The target, a LytR/AlgR-family response regulator from Thermoplasmata: MRVDFFQNSSLDEVRVTVQAPSRSVEVDDLISLIEGFSMSPISGYSDGSVVKIAKKSVIRFYSRDKRVYVDTLEGSFSVKSPLYQLEEELPNNFVRISNSEIVNIDKILRLDMNLAGTIRIHLEGDIESRVSRRYLSKVKGVLM

The starting design, an 87-residue minibinder: EEEEEEEEIRQIAQALLEGFEEDEEFFIRRFKMDRRLAERIRRVIRELRRRGLRYRRGRGIVEGPYGRVWRLFKRLKRLIRELLRRR

Folding the sequences together gives this model.
């Protein structure tokens, strides 16, 4: 695999182009790695401290009591951005599953639909989340 | 209407994941797959199975390491849409 760098000052963000003789599982895996990469970390807050959190380390974002939190294997932190802003800024491996929760698809271990229309999501770190009724159609389109 | 198509796609995906490798000729004839489309579907099904994806009968339940396979599963659904477009 060859990687070339081309400077283009007219761009306002990094652009990655993957060229291959054909589409393959290996090429798809490479594209997935690139899509999950983030140039900017999440700022997490804990008792006056700031922690920079790589987006690939995020399991989920959720809101509780009008505050937004991020869960990682290293712990939970508060986040200053509201969920709607995160939803707009995060890469496509994140999906909003309710008014109060965004999950990292790459951290999903299992999906269950074990009630009439309810989707349960099992995430890394022994975290379990549920897709709300309002989001069910969208989530099915993205995940199923 | 769109929900009906998505449900049909999910049911076909389940059927393919459960049985395509065991009886390809049945599915090729059932869905009138050309040679190239059948080969593309075969490769995707084989890899999804190798990665441990399971799809429960008619319930839309996905089991296994979903985070490792979900993009490949979306490709299977695109292939099924192509299949249905040709009928």

The site has an exposed strand, target residues L109 to N114, beside a hydrophobic patch made of I105, I108, L111 and the C-terminal L143 and M144. The target's D28, D29 and D106 form an acidic flank.

The binder lays its second strand along the target's strand, with binder V62 making a backbone hydrogen bond to target L111. Its fourth helix covers the patch with Y66, W70, F73 and K77, while binder R71 forms a salt bridge with target D106. The structures and binding effects described here may be plausible, but all are computed and none is measured. Each mutant is made from, and compared with, the best design so far, the incumbent.

## I61F + P65F

This mutant scores below the starting design. Binder I61 originally rests against target D112, and P65, in the following loop, just brushes target I108 and L109. With two phenylalanines the binder cannot be placed reliably, so there are no new contacts to read. The rings may crowd the strand, or the loop may need its rigid proline.

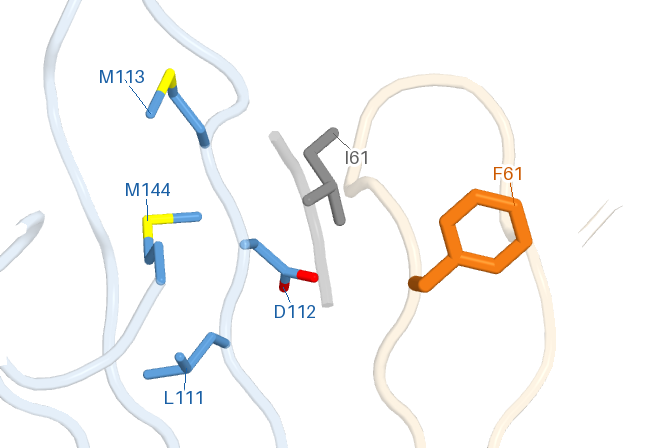
I61F is laid onto the earlier pose near target L111, D112 and M113, with the old side chain gray, the new one orange and the target's residues blue. Each close-up shows one of several predicted models, with close polar atoms joined by dashes; the text counts only contacts that most of the models share.

## Y66P + R71Q

Y66P + R71Q also scores below the incumbent. Binder Y66 had covered target I105, I108, L111 and L143 and hydrogen-bonded to the L143 backbone, while R71 paired with target D106. The mutant's pose is uncertain, but proline offers neither an aromatic face nor a hydroxyl, and glutamine has no charge. The pair does not separate these losses.

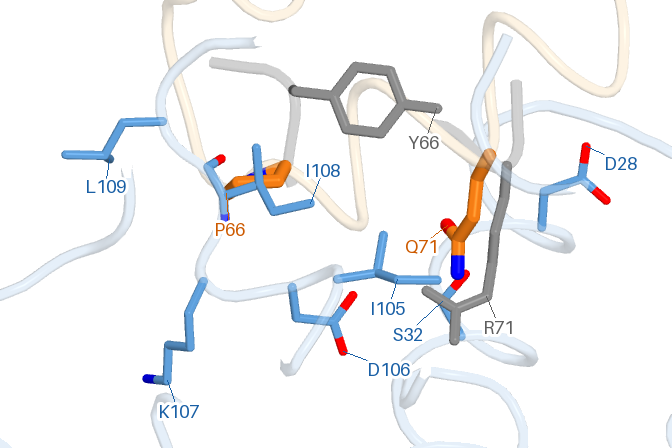
Y66P + R71Q is overlaid on the earlier pose beside target I105, D106 and I108.

## W70M + R71N

With W70M + R71N, the design scores below the incumbent. Binder W70 had lain against target N93 and I105 and donated a hydrogen bond to D106, the aspartate that binder R71 also engages. No dependable pose emerges. Plausibly, a flexible methionine and a short neutral amide hold this corner less well.

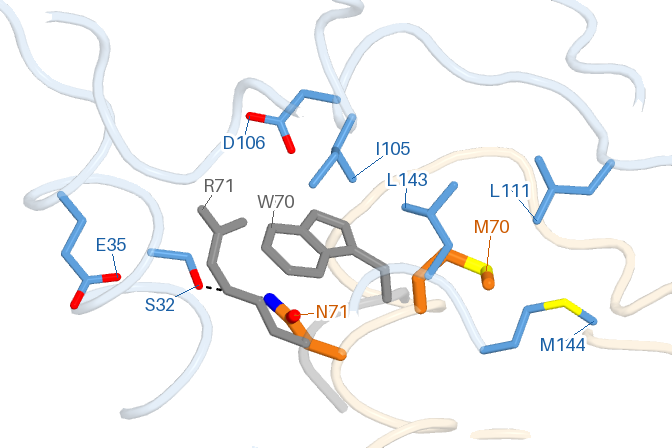
W70M + R71N is shown with target S32, I105, D106 and L143.

## G60M + R86S

This pair scores far above the starting design and becomes the incumbent. Binder G60, in the second strand, only grazed target M113 and M144. M60 packs against both and makes a backbone hydrogen bond with M113. Along the same stretch, binder R59 and E63 gain salt bridges to target D112 and R110, and a backbone bond from binder G64 to target L109 appears as the one from G67 to target I108 goes.

Position 86 has no lasting target contact as arginine or serine, so G60M is the likelier cause, though it is not tested alone. Replacing a flexible glycine probably steadies the strand pairing while adding hydrophobic surface.

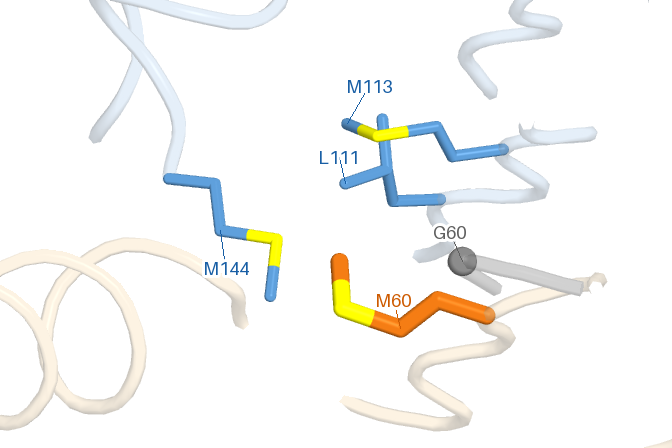
G60M is shown beside target L111, M113 and M144.

## R78Y

R78Y scores about level with the incumbent and is not kept. On the fourth helix, binder R78 forms a salt bridge with target D28 but also lies against the like-charged target R23. Tyrosine keeps neither contact, and binder R71 picks up a hydrogen bond to target S32. Losing an attraction and a repulsion together may roughly cancel.

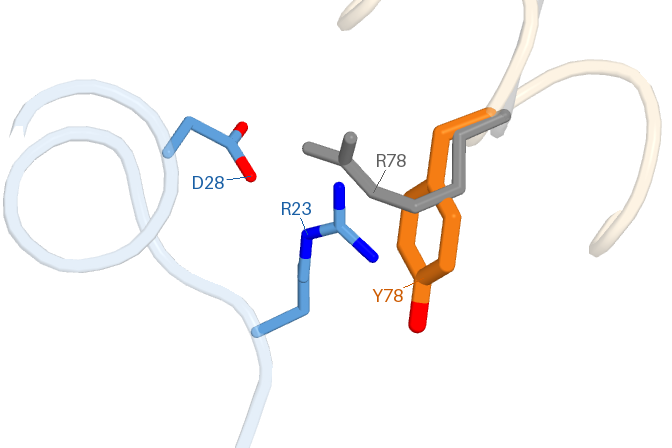
R78Y is shown with target R23 and D28.

## G58I + E63K

Here the mutant scores far below the incumbent. Binder G58, in the loop leading into the second strand, had a backbone hydrogen bond with target L115, and E63 had its salt bridge with target R110. The new pose is too uncertain to interpret. A branched isoleucine may not fit the glycine's backbone shape, and lysine would face a positive charge, so both ends of the pairing could suffer.

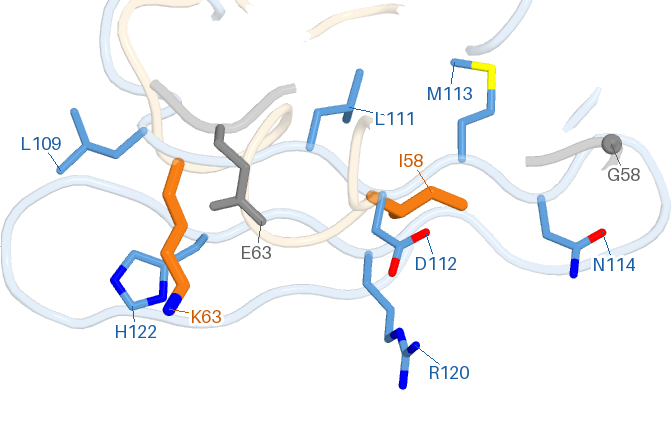
G58I + E63K is laid onto the earlier pose along target L109, L111, D112 and N114.

## W70Y + R71Q

W70Y + R71Q scores far below the incumbent. Binder W70 now spans target N92, N93, I105 and L143 and hydrogen-bonds to the backbone of V142. The smaller tyrosine retains only I105 and L143. Binder Q71 gives up the arginine's contact with target S32 and its salt bridge to D106. Either substitution could be responsible.

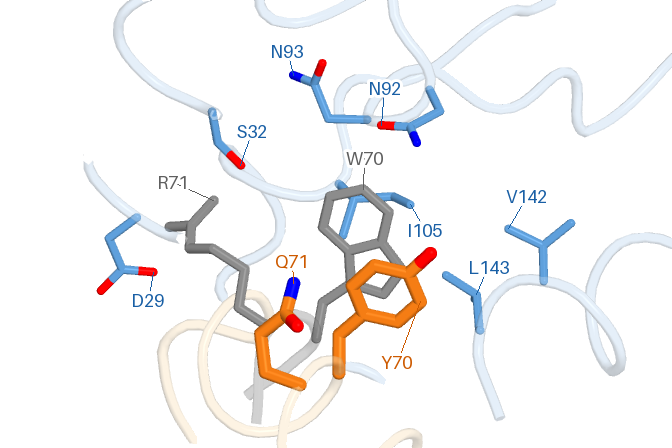
W70Y + R71Q is shown among target S32, N92, N93, I105, V142 and L143.

## E63W + R75S

The mutant scores about the same as the incumbent, which stays. Binder W63 still lies against target R110, and an aromatic face on the arginine may compensate for the lost salt bridge. Binder position 75 trades packing on target V25 for a serine hydrogen bond to D28, and binder Q14 comes to touch target M144.

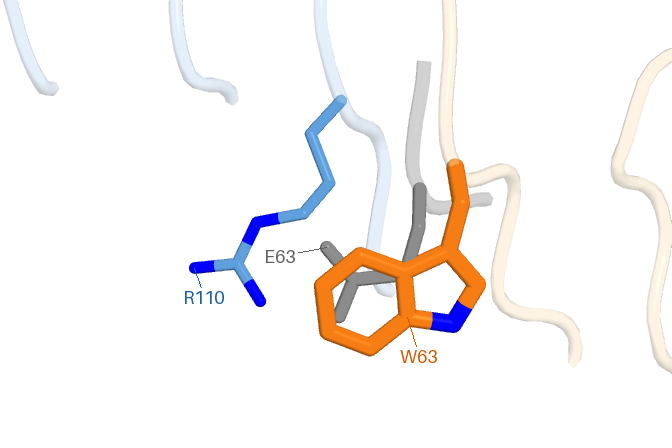
E63W is shown next to target R110.

## R10W + F73R

Together these substitutions score far below the incumbent. Binder R10, on the first helix, only skimmed target G141 and M144, whereas W10 packs against M144. Binder R73 touches that methionine as F73 did, and W70 loses its contact with target N92. These changes hardly explain so large a drop. A charge at 73 may be costly beside the hydrophobic patch, or tryptophan may be too bulky at 10.

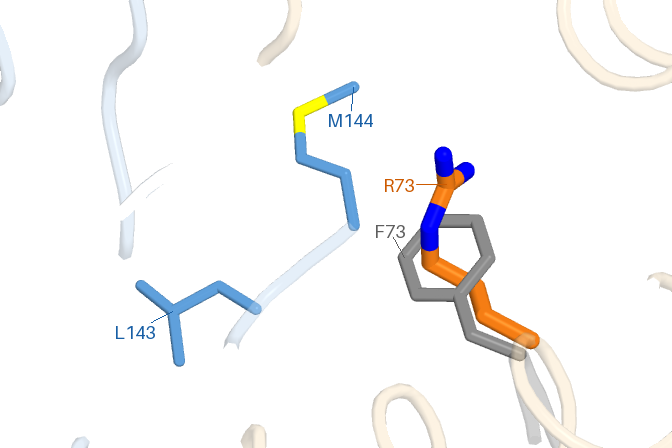
F73R is shown with target L143 and M144.

## R59K + R78K

This double exchange scores below the incumbent. Binder R59 had a salt bridge with target D112, despite the nearby target R120, while K59 merely grazes target M113. Binder K78 loses the bridge to target D28 yet remains near target R23. Charge alone seems insufficient, perhaps because lysine lacks arginine's reach and broad hydrogen-bonding head. A new contact between binder Y55 and target M144 does not make up the difference.

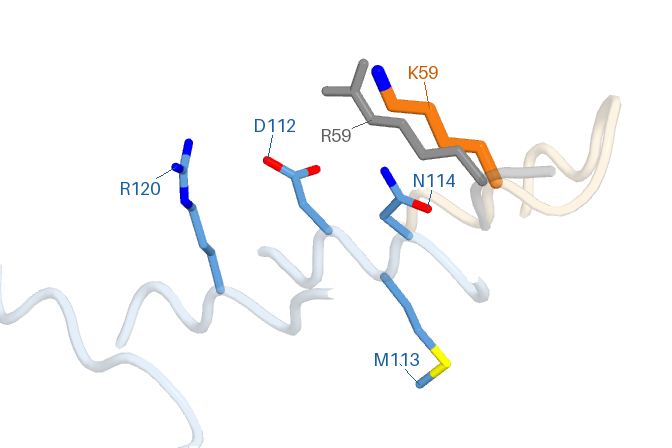
R59K is shown with target D112, M113, N114 and R120.

## Y55P

Y55P scores below the incumbent. Binder Y55, in the first strand, makes only a glancing contact with target M144, and proline makes no stable one. Farther away, binder R68 loses a salt bridge to target D29, and R71 leaves target S32. Proline removes a backbone NH and suits strands poorly, so the cost probably comes through the binder's own fold.

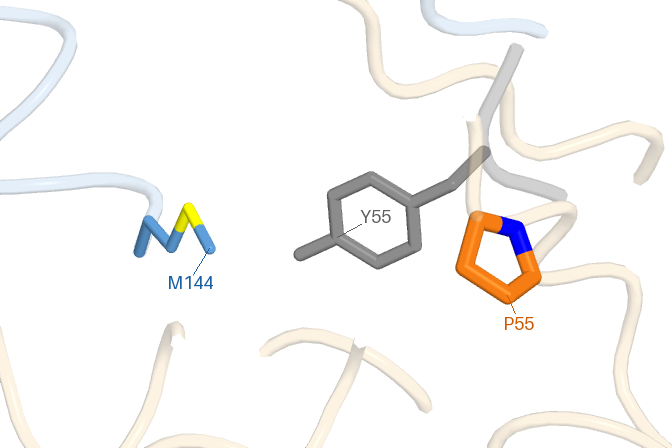
Y55P is shown near target M144.

## R10F + F73M

R10F + F73M scores above the incumbent, and both substitutions are carried forward. Binder F10 packs against target M144, which the arginine scarcely reached, and M73 keeps the contact that F73 had there. Binder Q14 and Y55 also settle onto M144, with Q14 reaching target L115 too. In exchange, binder M60 leaves M144 and R68 loses its bridge to target D29.

These are the positions changed in R10W + F73R. The contrast suggests that the target's terminal methionine favors nonpolar neighbors of moderate size, though neither substitution can be credited alone.

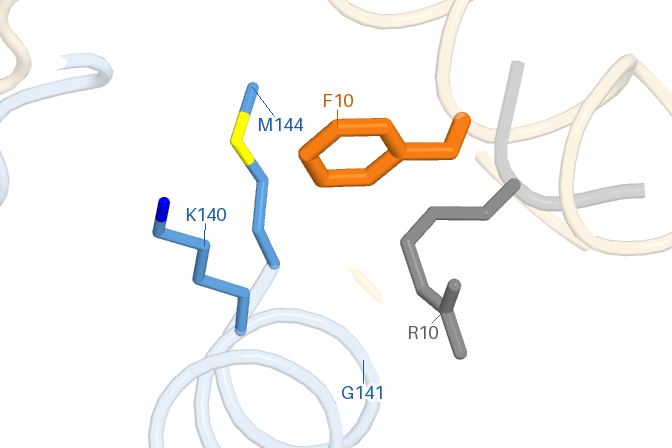
R10F is shown beside target K140, G141 and M144.

## W70F + M73F

Against the new incumbent, this mutant scores far below. Binder F70 touches target I105, V142 and L143, but it misses N92 and N93 and has no ring NH for the V142 backbone. Binder F73 still meets target M144, while Q14 and Y55 withdraw from it. New contacts from binder R68 to target D29 and from L72 to target V25 do not compensate. Since earlier incumbents accommodate F73, the lost tryptophan is the stronger suspect.

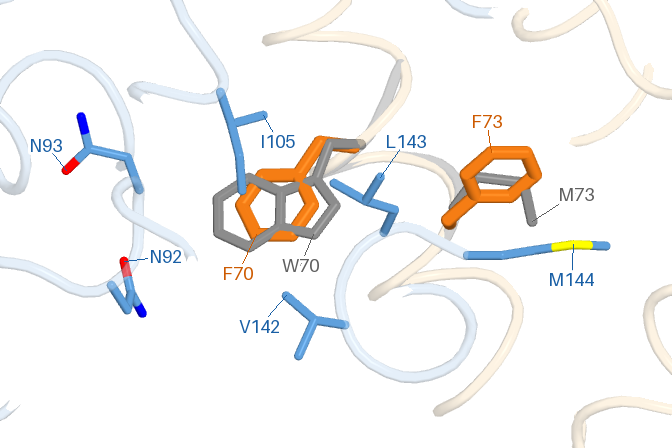
W70F + M73F is shown with the old binder laid onto the new pose, near target N92, N93, I105, V142 and M144.

## L17F

On its own, L17F scores below the incumbent. Binder L17, on the first helix, is at the edge of contact with target M144, and phenylalanine finds no steady partner. Binder Q14 loses target L115 and M144, and Y55 also loses M144, although R68 regains target D29. The larger ring may push its binder neighbors out of position.

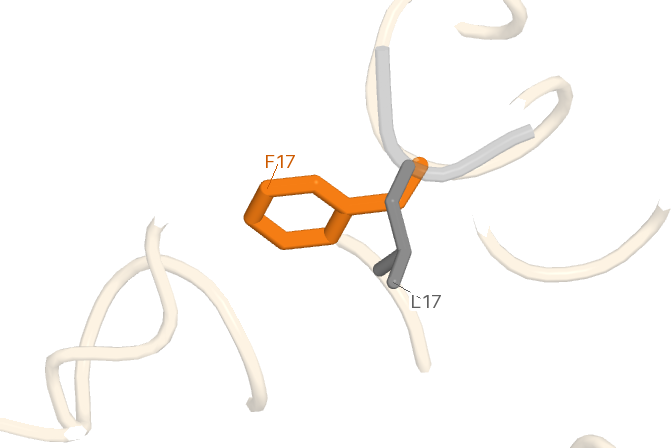
L17F is shown with the old binder laid onto the new pose and no target residue close enough to draw.

## A13L

A13L scores above the incumbent and takes its place. Binder A13 makes no stable target contact, whereas leucine, one helical turn from F10, reaches target M144. Binder Q14 gives up its contact there, and R68 recovers the salt bridge to target D29. The longer side chain plausibly fills out the hydrophobic enclosure around the methionine.

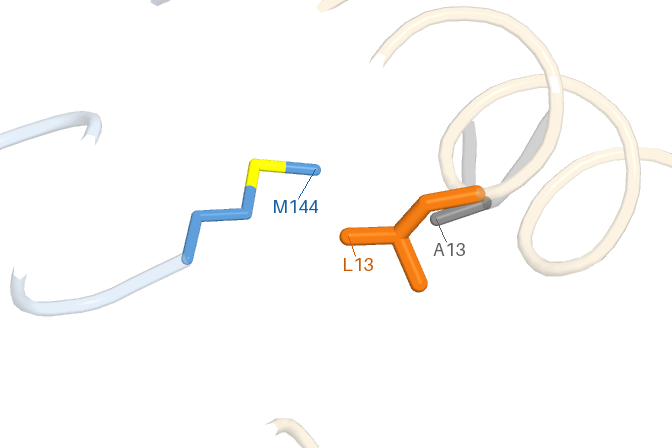
A13L is shown beside target M144, with the old binder laid onto the new pose.

## R71I

This substitution scores roughly even with the incumbent and is not adopted. Binder R71 had packed against and hydrogen-bonded to target S32 and formed a bridge to D106, and isoleucine does none of this. The neighboring arginines rearrange: binder R75 and R78 gain bridges to target D29, while R68 loses D29 and R75 loses target D28. The acidic flank seems to accept several pairings. That tolerance points toward positions 66 and 70 as the costly ones in the earlier pairs involving R71.

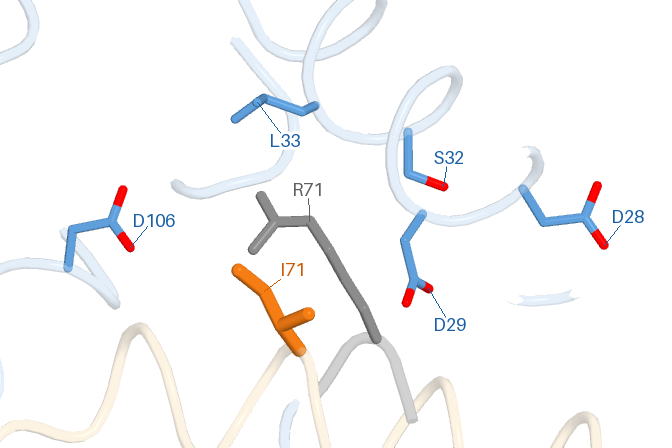
R71I is shown with target D28, D29, S32 and D106.

## E63D + R68F

E63D + R68F scores on a par with the incumbent, so neither substitution is kept. The shorter binder D63 preserves the salt bridge to target R110 without the packing. Binder F68 loses the bridge to target D29 and gains no stable contact. That bridge has come and gone between mutants and appears to contribute little.

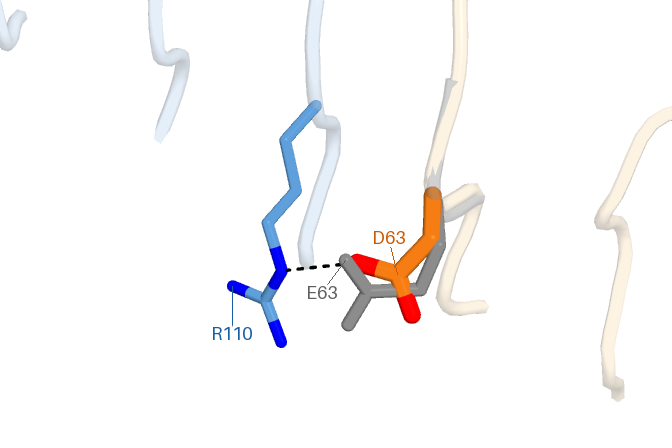
E63D is shown next to target R110.

## W70R

W70R scores below the incumbent. Binder R70 hydrogen-bonds to the backbones of target N92 and V142 and still lies on I105, but it loses the tryptophan's packing on N92, N93 and L143. Binder Y55 also leaves target M144, and R71 loses its hydrogen bond to target S32. With position 70 changed alone, the result suggests that hydrogen bonds cannot replace the indole's broad surface.

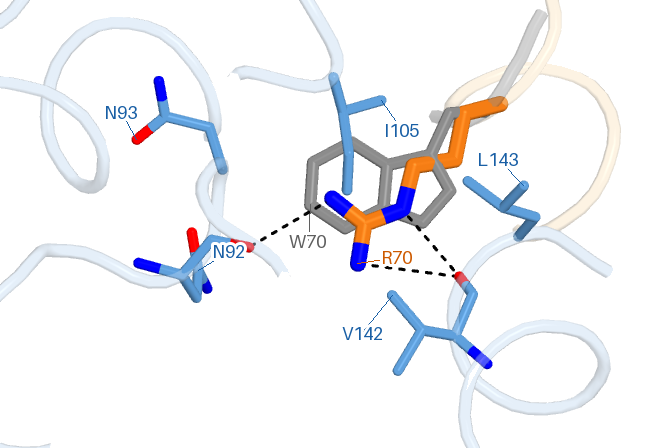
W70R is shown among target N92, N93, I105, V142 and L143.

## What the target favors

The best design overall carries R10F + A13L + G60M + F73M + R86S: EEEEEEEEIFQILQALLEGFEEDEEFFIRRFKMDRRLAERIRRVIRELRRRGLRYRRGRMIVEGPYGRVWRLMKRLKRLIRELLRSR

It scores far above the starting design, and its interface is predicted with confidence.

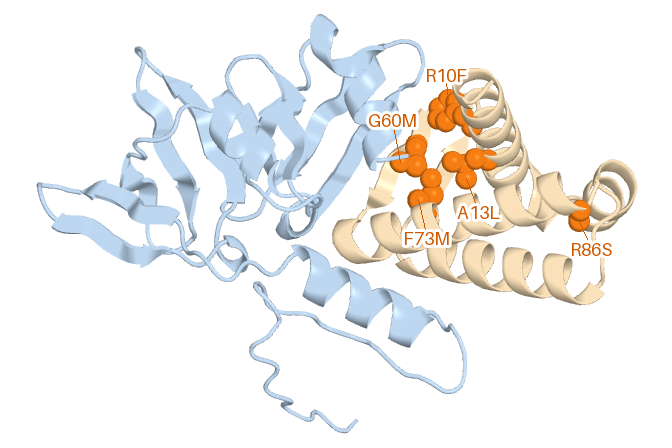
The whole final complex is shown with the target pale blue, the binder pale orange and the side chains that differ from the start as orange spheres.

The predictions favor a binder that pairs with the target's exposed strand, through backbone bonds from binder G58, M60, V62 and G64 to target L115, M113, L111 and L109, respectively. Methionine appears preferable to glycine at 60. Binder R59 suits target D112, and position 63 can meet target R110 with an acid or a tryptophan.

On the hydrophobic patch, they favor binder Y66 and W70, aromatics that combine broad packing with a hydrogen bond to the target's backbone. Every mutant lacking W70 scores below its incumbent. Target M144 is best surrounded by nonpolar side chains, here binder F10, L13 and M73, with Y55 alongside. The binder's arginines at 68, 71, 75 and 78 complement the acidic flank but look more replaceable.

For predicted binding, avoid proline at binder 55 and phenylalanine at 17. Paired substitutions also warn, less specifically, against proline at 66, added bulk at 58, 61 or 65, lysine at 59, 63 or 78, and tryptophan at 10 with arginine at 73.